A nanobody against fucolectin-1-like from Patella vulgata

The starting design was a 126-residue nanobody whose CDR3 lay along a strand near the end of its target, fucolectin-1-like from Patella vulgata (possibly a single domain of it). All structures and binding outcomes here were computed, not measured.

Target: DPWWQVDLQNTYNITSVTISNRVDDKQDVGHRLSDTSIIVYETTPSPSTAFTVCKFIPGIFGCTIRTFECDGVAIGRWVRITKPTDVLTLCEVEVRGTMI

Starting nanobody: QVQLQESGGGLVQAGGSLRLSCAASERTFRINLVGWFRQGPGKEREFAAAIKRLGDSTYYADSVKGRFTISRDNDKNTVYLQMNSLKPDDTAVYYCAANLEVSTGRNVGEGRYEYWGQGTQVTVSS

Predicted complex (target, then binder):
Amino acid sequence: DPWWQVDLQNTYNITSVTISNRVDDKQDVGHRLSDTSIIVYETTPSPSTAFTVCKFIPGIFGCTIRTFECDGVAIGRWVRITKPTDVLTLCEVEVRGTMI
Amino acid sequence: QVQLQESGGGLVQAGGSLRLSCAASERTFRINLVGWFRQGPGKEREFAAAIKRLGDSTYYADSVKGRFTISRDNDKNTVYLQMNSLKPDDTAVYYCAANLEVSTGRNVGEGRYEYWGQGTQVTVSS
């Protein structure tokens, strides 16, 4: 399963994640973000590490810049964007939160 | 609430140097983004420089790159803007701005900042 991840170096209350794609006039890159999960880890990520789901993005995500607000409280240090299959293609990811 | 207080402005001749200080009421370790903006007479406020805690990254407008240096001193809760080789076009009110939120993005533009100081005047005479 492909993933993108960042270590924020401190524990934060994660409020939102903005995902932006590089857009060409002729390309449909939005379908590449389908059934994508934004998850948050308090401790070092591993296959067995517990996590909190900030947001699940069902279906195809369009070729745009979008901000996803976490559905509930998401406290952690690492933020991961993952999907179950295929290729994960991201231009930029901006994580926002306040230090605890 | 974060309070920001700029200091170090003044009158300087072209080619000279000034160091601006931005003192924060919050520990600078907890402030993820600090930026300096400036507004010249009759002009819109523009980005000059920024420093992010995450990755210790610095950012500069093309107009000041190589002449200005932004730095952070967490022990003094202060961010500095060292301005060298000053030109009359650098004349402006300089504002310190801050955001407590972590941000992993590269956008350091004006909309990213929650807190603003009152500004300090820098005048560069020819």
């Amino acid at each position: 399963d492909p993933w993108w991840q960042v270590d924020l170096q401190n524990t934060y209350n994660i409020t939102s994640v903005t995902i932006s794609n590089r857009v060409d006039d002729k390309q449909d890159v939005g379908h590449r973000l389908s059934d994508t999960s934004i998850i948050v880890y308090e401790t070092t990520p591993s296959p067995s590490t517990a996590f909190t789901v900030c947001k699940f993005i069902p279906g195809i995500f369009g070729c745009t810049i979008r901000t996803f607000e976490c559905d509930g409280v998401a406290i952690g240090r690492w933020v991961r964007i993952t999907k179950p299959t295929d290729v994960l293609t991201l231009c930029e990811v901006e994580v926002r939160g306040t230090m605890i | 609430q974060v309070q920001l207080q700029e200091s170090g402005g003044g009158l300087v001749q072209a080619g000279g140097s000034l160091r601006l200080s931005c003192a924060a009421s919050e520990r600078t370790f907890r402030i993820n983004l600090v930026g300096w903006f400036r507004q010249g007479p009759g002009k819109e406020r523009e980005f000059a420089a920024a420093i992010k805690r995450l990755g210790d990254s610095t950012y500069y407008a093309d107009s000041v790159k190589g002449r200005f240096t932004i730095s952070r001193d967490n022990d003094k809760n202060t961010v500095y803007l060292q301005m060298n080789s000053l030109k009359p076009d650098d004349t402006a009110v300089y504002y310190c701005a801050a955001n407590l939120e972590v941000s992993t993005g590269r956008n350091v533009g004006e909309g990213r900042y929650e807190y603003w100081g009152q500004g300090t005047q820098v005048t560069v005479s020819s």

Numbering is sequential along each chain, not by an antibody scheme. In CDR3, Val102 and Thr104 hydrogen-bonded to the target's backbone, while Ser103 and Arg112 engaged target Glu94. Leu54 in CDR2 rested on target Leu8 and Gln9, and CDR1 reached target Tyr12 and Met99. All substitutions were in the binder, and each variant was compared with the parent sequence, meaning the best design up to then.

1. With Phe29 to Asn and Val102 to Met in place, predicted binding was stronger. Residue 29 let go of target Met99, but the longer Met102 added target Leu8 to its contacts, and Thr104 gained a backbone bond to target Val95. Fuller hydrophobic packing may have helped. Both substitutions were kept.

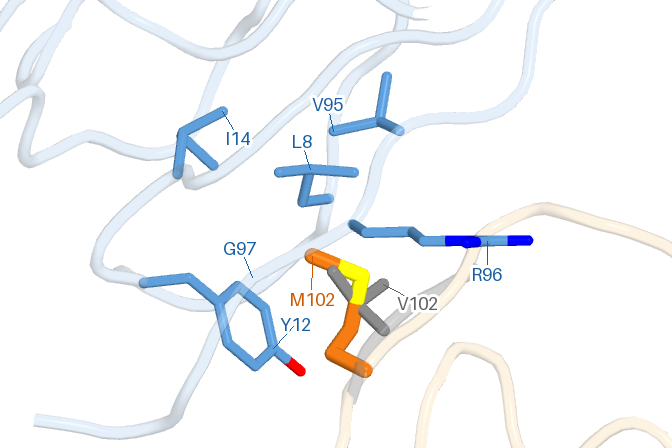
Val102 to Met near target Leu8, Tyr12 and Arg96, with the old side chain gray, the new one orange and target residues blue. Only one of the repeated predictions is pictured each time, with dashes for its possible hydrogen bonds; the text follows the consensus of the predictions, so the two can differ.

2. After Arg53 to Asn and Leu54 to Ala, the complex was predicted to form less readily. Arg53 had no steady contact to lose, but Leu54 had covered target Leu8 and Gln9. Alanine was probably too short to do that job.

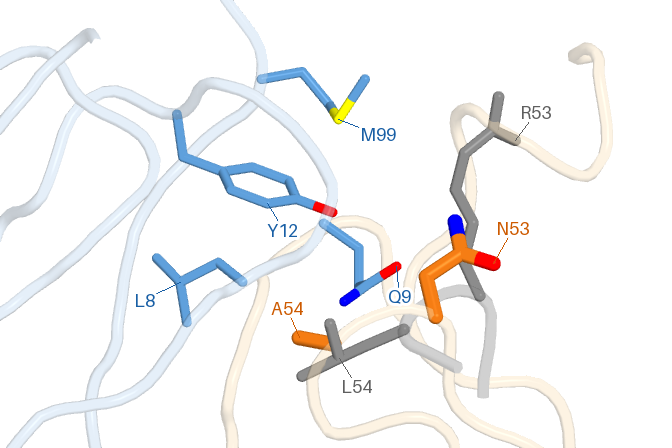
Leu54 to Ala and Arg53 to Asn, with target Leu8, Gln9 and Tyr12.

3. The form carrying Arg30 to Lys, Asn32 to Phe and Arg53 to Lys was modelled on a par with the parent. Residues 30 and 32 loosened from target Met99, and the bond to target Ile100 disappeared. Lys53 took up packing on Met99, perhaps compensating. The parent stayed.

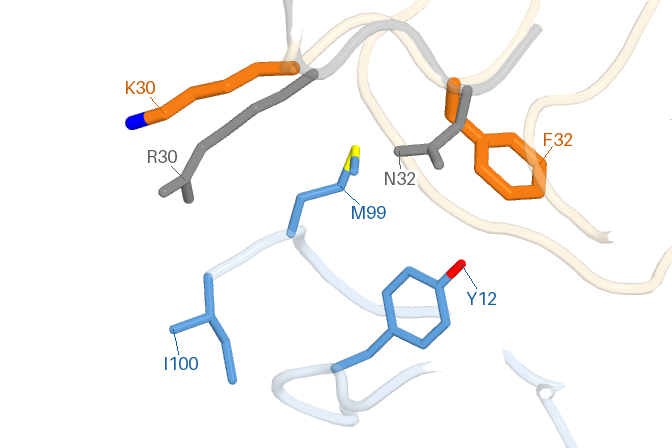
Arg30 to Lys and Asn32 to Phe, with target Tyr12, Met99 and Ile100.

4. For predicted binding, Gly55 to Tyr, Leu100 to Arg and Ser103 to Ile were together beneficial. Residue 103 traded its hydrogen bond with target Glu94 for packing against target Leu8, Tyr12, Val95, Arg96 and Gly97, largely displacing Met102, and paired with Val95's backbone. Tyr55 packed on target Gln9 and bonded to Asp7's backbone, whereas Arg100 only grazed the target. Isoleucine plausibly suited this largely hydrophobic patch, being branched and comfortable in strands. All three were carried forward.

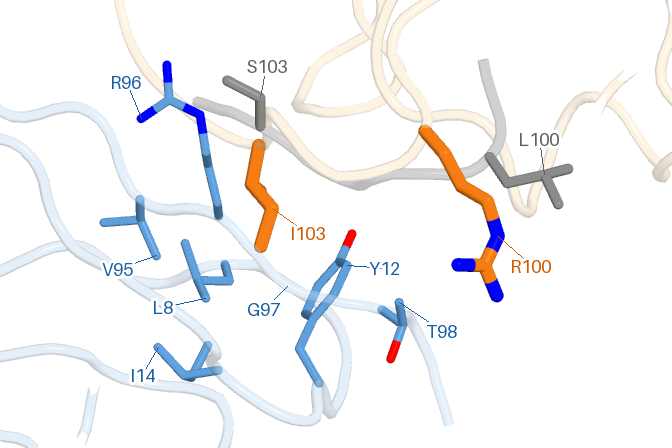
Ser103 to Ile and Leu100 to Arg, with target Leu8, Tyr12, Val95 and Gly97.

5. With Arg30 to Lys, Arg53 to Ser and Asn107 to Met, predicted binding was much weaker. Arg53, by now packed on target Met99, lost that contact, and binder Asn32 and Glu101 lost their bonds to target Gly97. Residues 30 and 107 stayed marginal. The contacts did not clearly explain so large a drop.

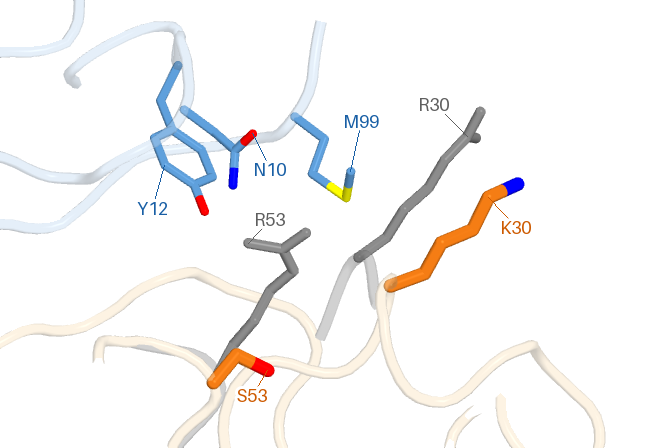
Arg53 to Ser and Arg30 to Lys, with target Tyr12 and Met99.

6. After Glu101 to Tyr and Met102 to Ile, the complex was expected to form about as readily, so the parent stayed. Tyr101 lost the hydrogen bond to target Thr15 but kept the backbone pairing with target Gly97, which needs no particular side chain. Ile102 rested on target Glu94, as methionine had.

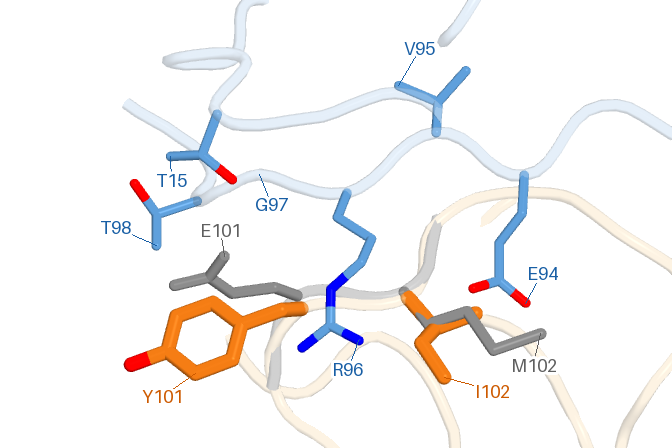
Glu101 to Tyr and Met102 to Ile, with target Thr15, Glu94 and Gly97.

7. The variant with Leu54 to Ile, Tyr55 to Arg and Arg106 to Pro performed worse in the model. Residues 54 and 55 kept their contacts, but proline, having no backbone NH, lost the bond to target Glu92. Nearby Thr104 lost target Val6 and Val93, so proline may have disturbed this end of CDR3.

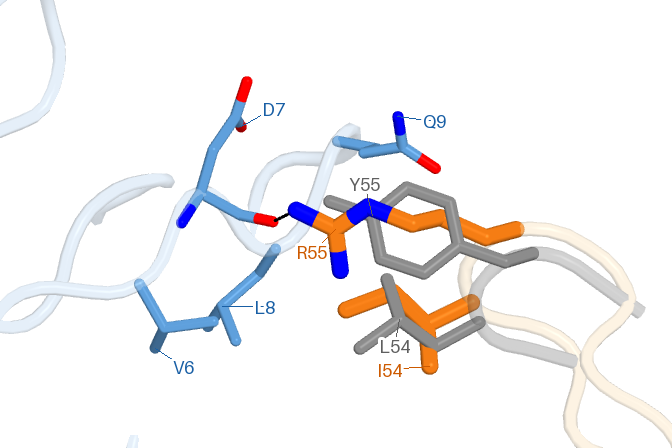
Leu54 to Ile and Tyr55 to Arg, with target Asp7, Leu8 and Gln9.

8. Arg53 to Lys, Leu54 to Met and Arg100 to Asn were predicted to be detrimental. Residues 53 and 100 behaved much as before. Met54, however, only skimmed the target, and Tyr55 lost its bond to target Asp7. Leucine's shape may have seated CDR2 better than flexible methionine.

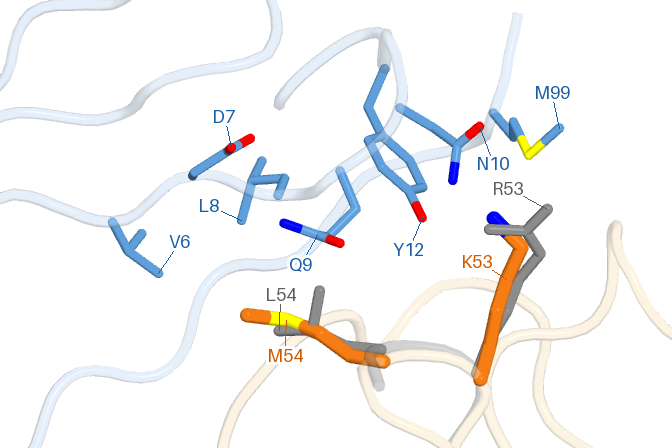
Leu54 to Met and Arg53 to Lys, with target Leu8, Gln9 and Met99.

9. With Leu54 to His, Glu101 to Asp and Arg112 to Thr, computed binding was weaker. His54 bonded to target Asp7 but left Gln9, the shorter Asp101 no longer reached target Thr15, and Thr112 lost the salt bridge to target Glu94. No single loss could be blamed.

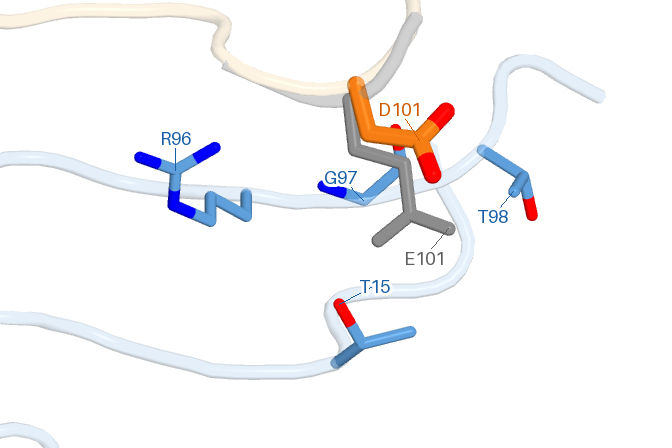
Glu101 to Asp, with target Thr15, Arg96 and Gly97.

10. Given Leu54 to Glu, Ile103 to Phe and Asn107 to Asp, the complex was predicted to form less readily. The binder shifted, Glu54 moved to target Asn10 and Tyr12, and Asp107 made no steady contact. Phe103 left the hydrophobic patch for target Glu94, suggesting that its ring did not fit where isoleucine had.

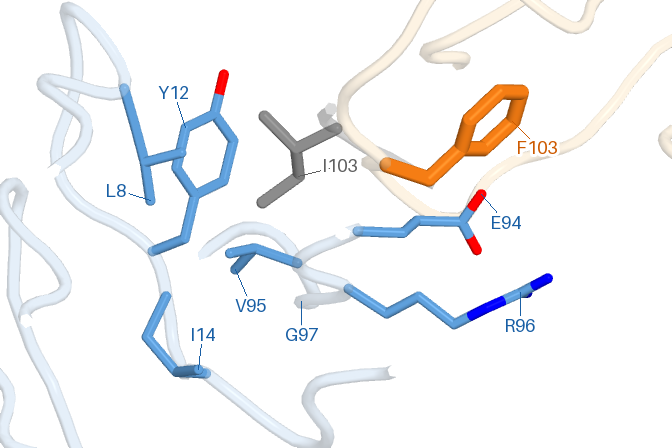
Ile103 to Phe, with target Leu8, Tyr12, Glu94 and Val95.

11. The form with Glu101 to Lys and Gly105 to Ser fared far worse in the prediction. Lys101 kept only its backbone bond to target Gly97, and its charge may have been unwelcome beside target Arg96. Ser105 gained a bond to target Glu94, but neighbouring Thr104 lost its backbone pairing with target Val95. Either substitution could have been responsible.

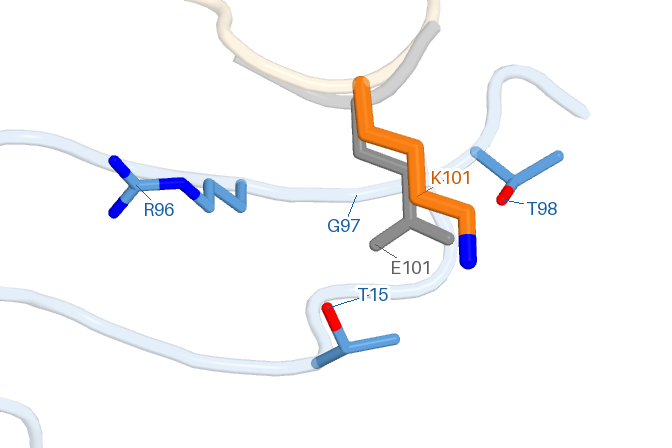
Glu101 to Lys, with target Thr15, Arg96 and Gly97.

12. For modelled binding, Asn32 to Phe, Arg53 to Ser and Leu54 to Met were detrimental. Phe32 could not reproduce asparagine's hydrogen bonds to target Tyr12 and Gly97, Ser53 left target Met99, and Met54 held target Leu8 but not Gln9. Extra packing by binder Met102 apparently did not compensate.

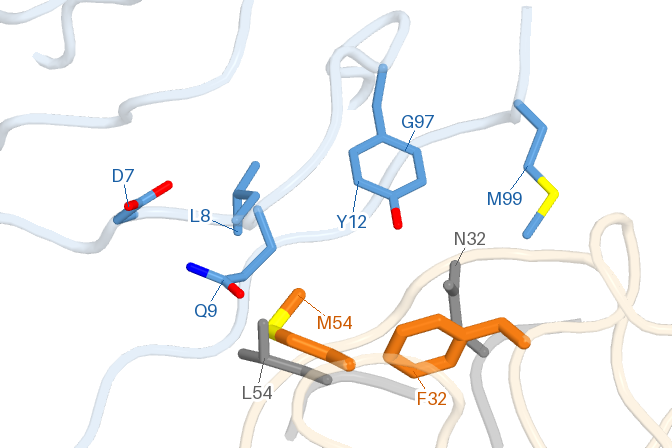
Leu54 to Met and Asn32 to Phe, with target Leu8, Gln9, Tyr12 and Gly97.

13. With Arg53 to Tyr and Arg112 to Ile, predicted binding was about the same, and the parent stayed. Packing on target Met99 and the salt bridge to target Glu94 both went, but so did the like-charge pairing of Arg112 with target Arg96. The binder shifted and Glu101 formed a salt bridge to Arg96, possibly balancing the losses.

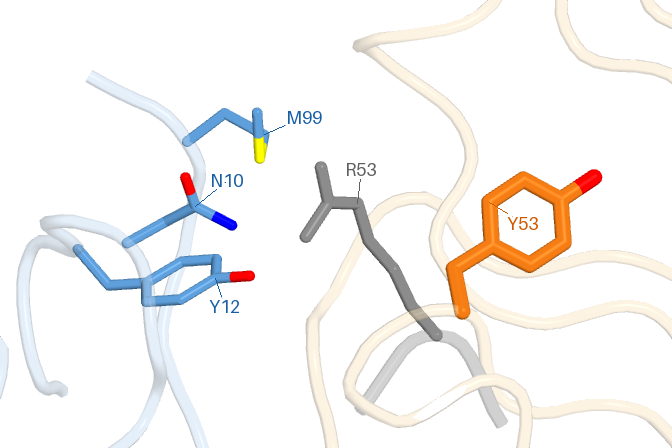
Arg53 to Tyr, with target Asn10, Tyr12 and Met99.

14. After Asn32 to Thr and Arg112 to Ser, the complex was expected to form as readily as before. Residue 32 lost both hydrogen bonds, and residue 112 left the target altogether. Neither seemed essential, perhaps because Arg112's attraction to target Glu94 had been offset by repulsion from target Arg96. Neither substitution was kept.

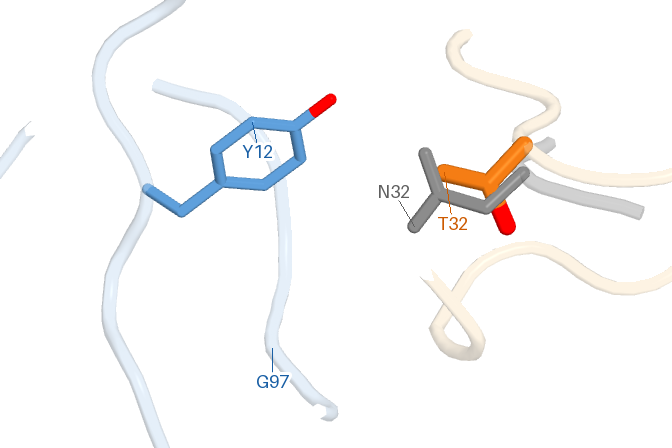
Asn32 to Thr, with target Tyr12 and Gly97.

15. The variant with Glu101 to Tyr, Ile103 to Ser and Thr104 to Ile was computed to perform far worse. It had no reliable bound arrangement from which to read contacts. Since Tyr101 had been tolerated in variant 6, the likelier causes were the loss of Ile103's hydrophobic bulk and of Thr104's hydroxyl, which had bonded to the target's backbone.

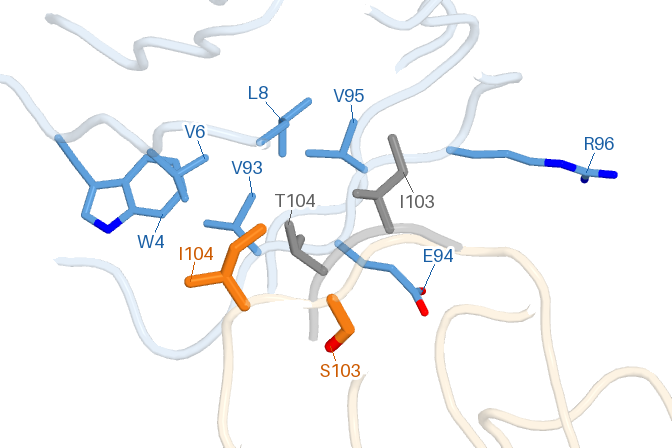
Thr104 to Ile and Ile103 to Ser, with target Val6, Leu8, Val93 and Val95.

16. Glu101 to Tyr, Ile103 to Arg and Arg106 to Ala were predicted to be severely detrimental. Again the model could not place the binder with confidence. Arginine at 103 would bring a charge to a hydrophobic patch beside target Arg96, a plausible cause, though residue 106 also lost the side chain that had rested on target Glu92.

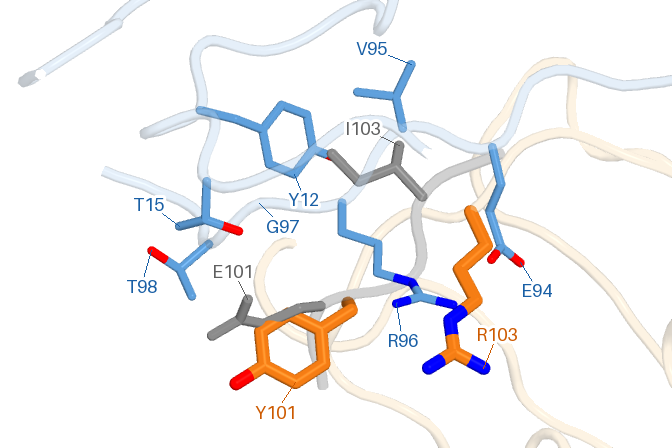
Ile103 to Arg and Glu101 to Tyr, with target Tyr12, Val95 and Arg96.

17. With Asn99 to Asp, Met102 to Ile and Arg106 to Lys, predicted binding was stronger. Ile102 packed on target Arg96 as well as Glu94, and Glu101 lost its bond to target Thr15 while gaining a salt bridge to Arg96. Lys106 still rested on target Glu92, and Asp99 made no steady contact. Closer engagement of Arg96 may have helped, though that bridge had also appeared in poorer variants. All three were kept.

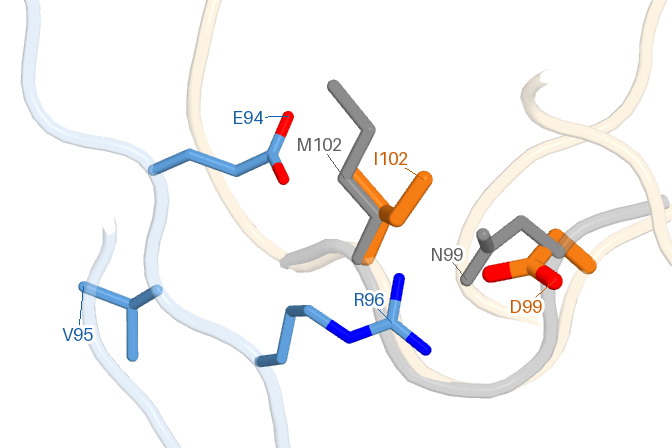
Met102 to Ile and Asn99 to Asp, with target Glu94, Val95 and Arg96.

18. After Arg53 to Asn, Tyr55 to Val and Ile103 to Val, the complex was predicted to form far less readily. Asn53 and Val55 only brushed the target, and the bond to target Asp7 vanished. Val103, just one carbon shorter, lost target Leu8 and Tyr12 and the backbone pairing with Val95. All three smaller side chains may have contributed.

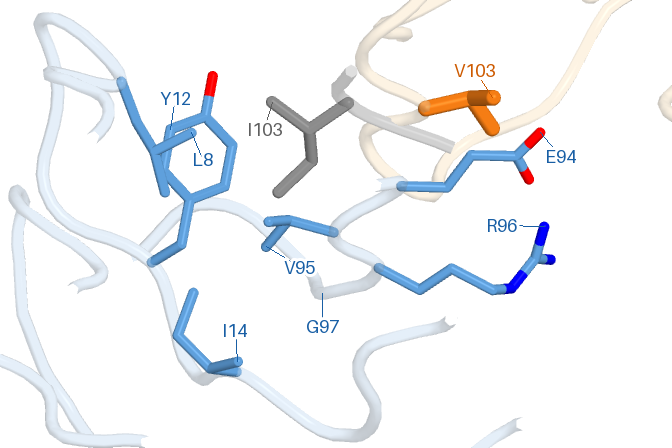
Ile103 to Val, with target Leu8, Tyr12 and Val95.

Variant 17 was the best overall, with predicted binding far better than the starting design's, although its modelled interface was only moderately confident.

Final nanobody: QVQLQESGGGLVQAGGSLRLSCAASERTNRINLVGWFRQGPGKEREFAAAIKRLYDSTYYADSVKGRFTISRDNDKNTVYLQMNSLKPDDTAVYYCAADREIITGKNVGEGRYEYWGQGTQVTVSS

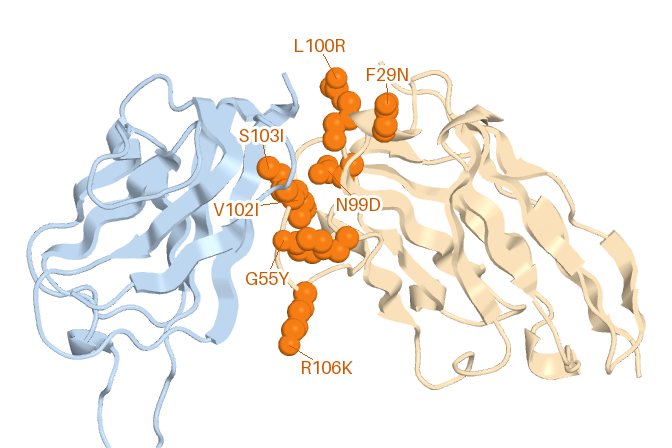
The final complex, with the target pale blue, the binder pale orange and side chains that differ from the start as orange spheres.

The predictions favored a CDR3 that hydrogen-bonded along the target's backbone from Val93 to Gly97, with binder Ile103 filling the patch around target Leu8, Tyr12 and Val95, and Thr104 offering its hydroxyl beside it. Glutamate at 101 and isoleucine at 102 suited target Arg96, while a long basic side chain at 106 suited target Glu92. In CDR2, the preferred pair was Leu54 and Tyr55, covering target Asp7 to Gln9. Binder positions 32 and 112 looked more forgiving.

The models argued against smaller, aromatic or charged residues at 103, any tested replacement for Leu54, lysine at 101, serine at 105 and proline at 106. Substitutions always came in groups, so these preferences remain inferences.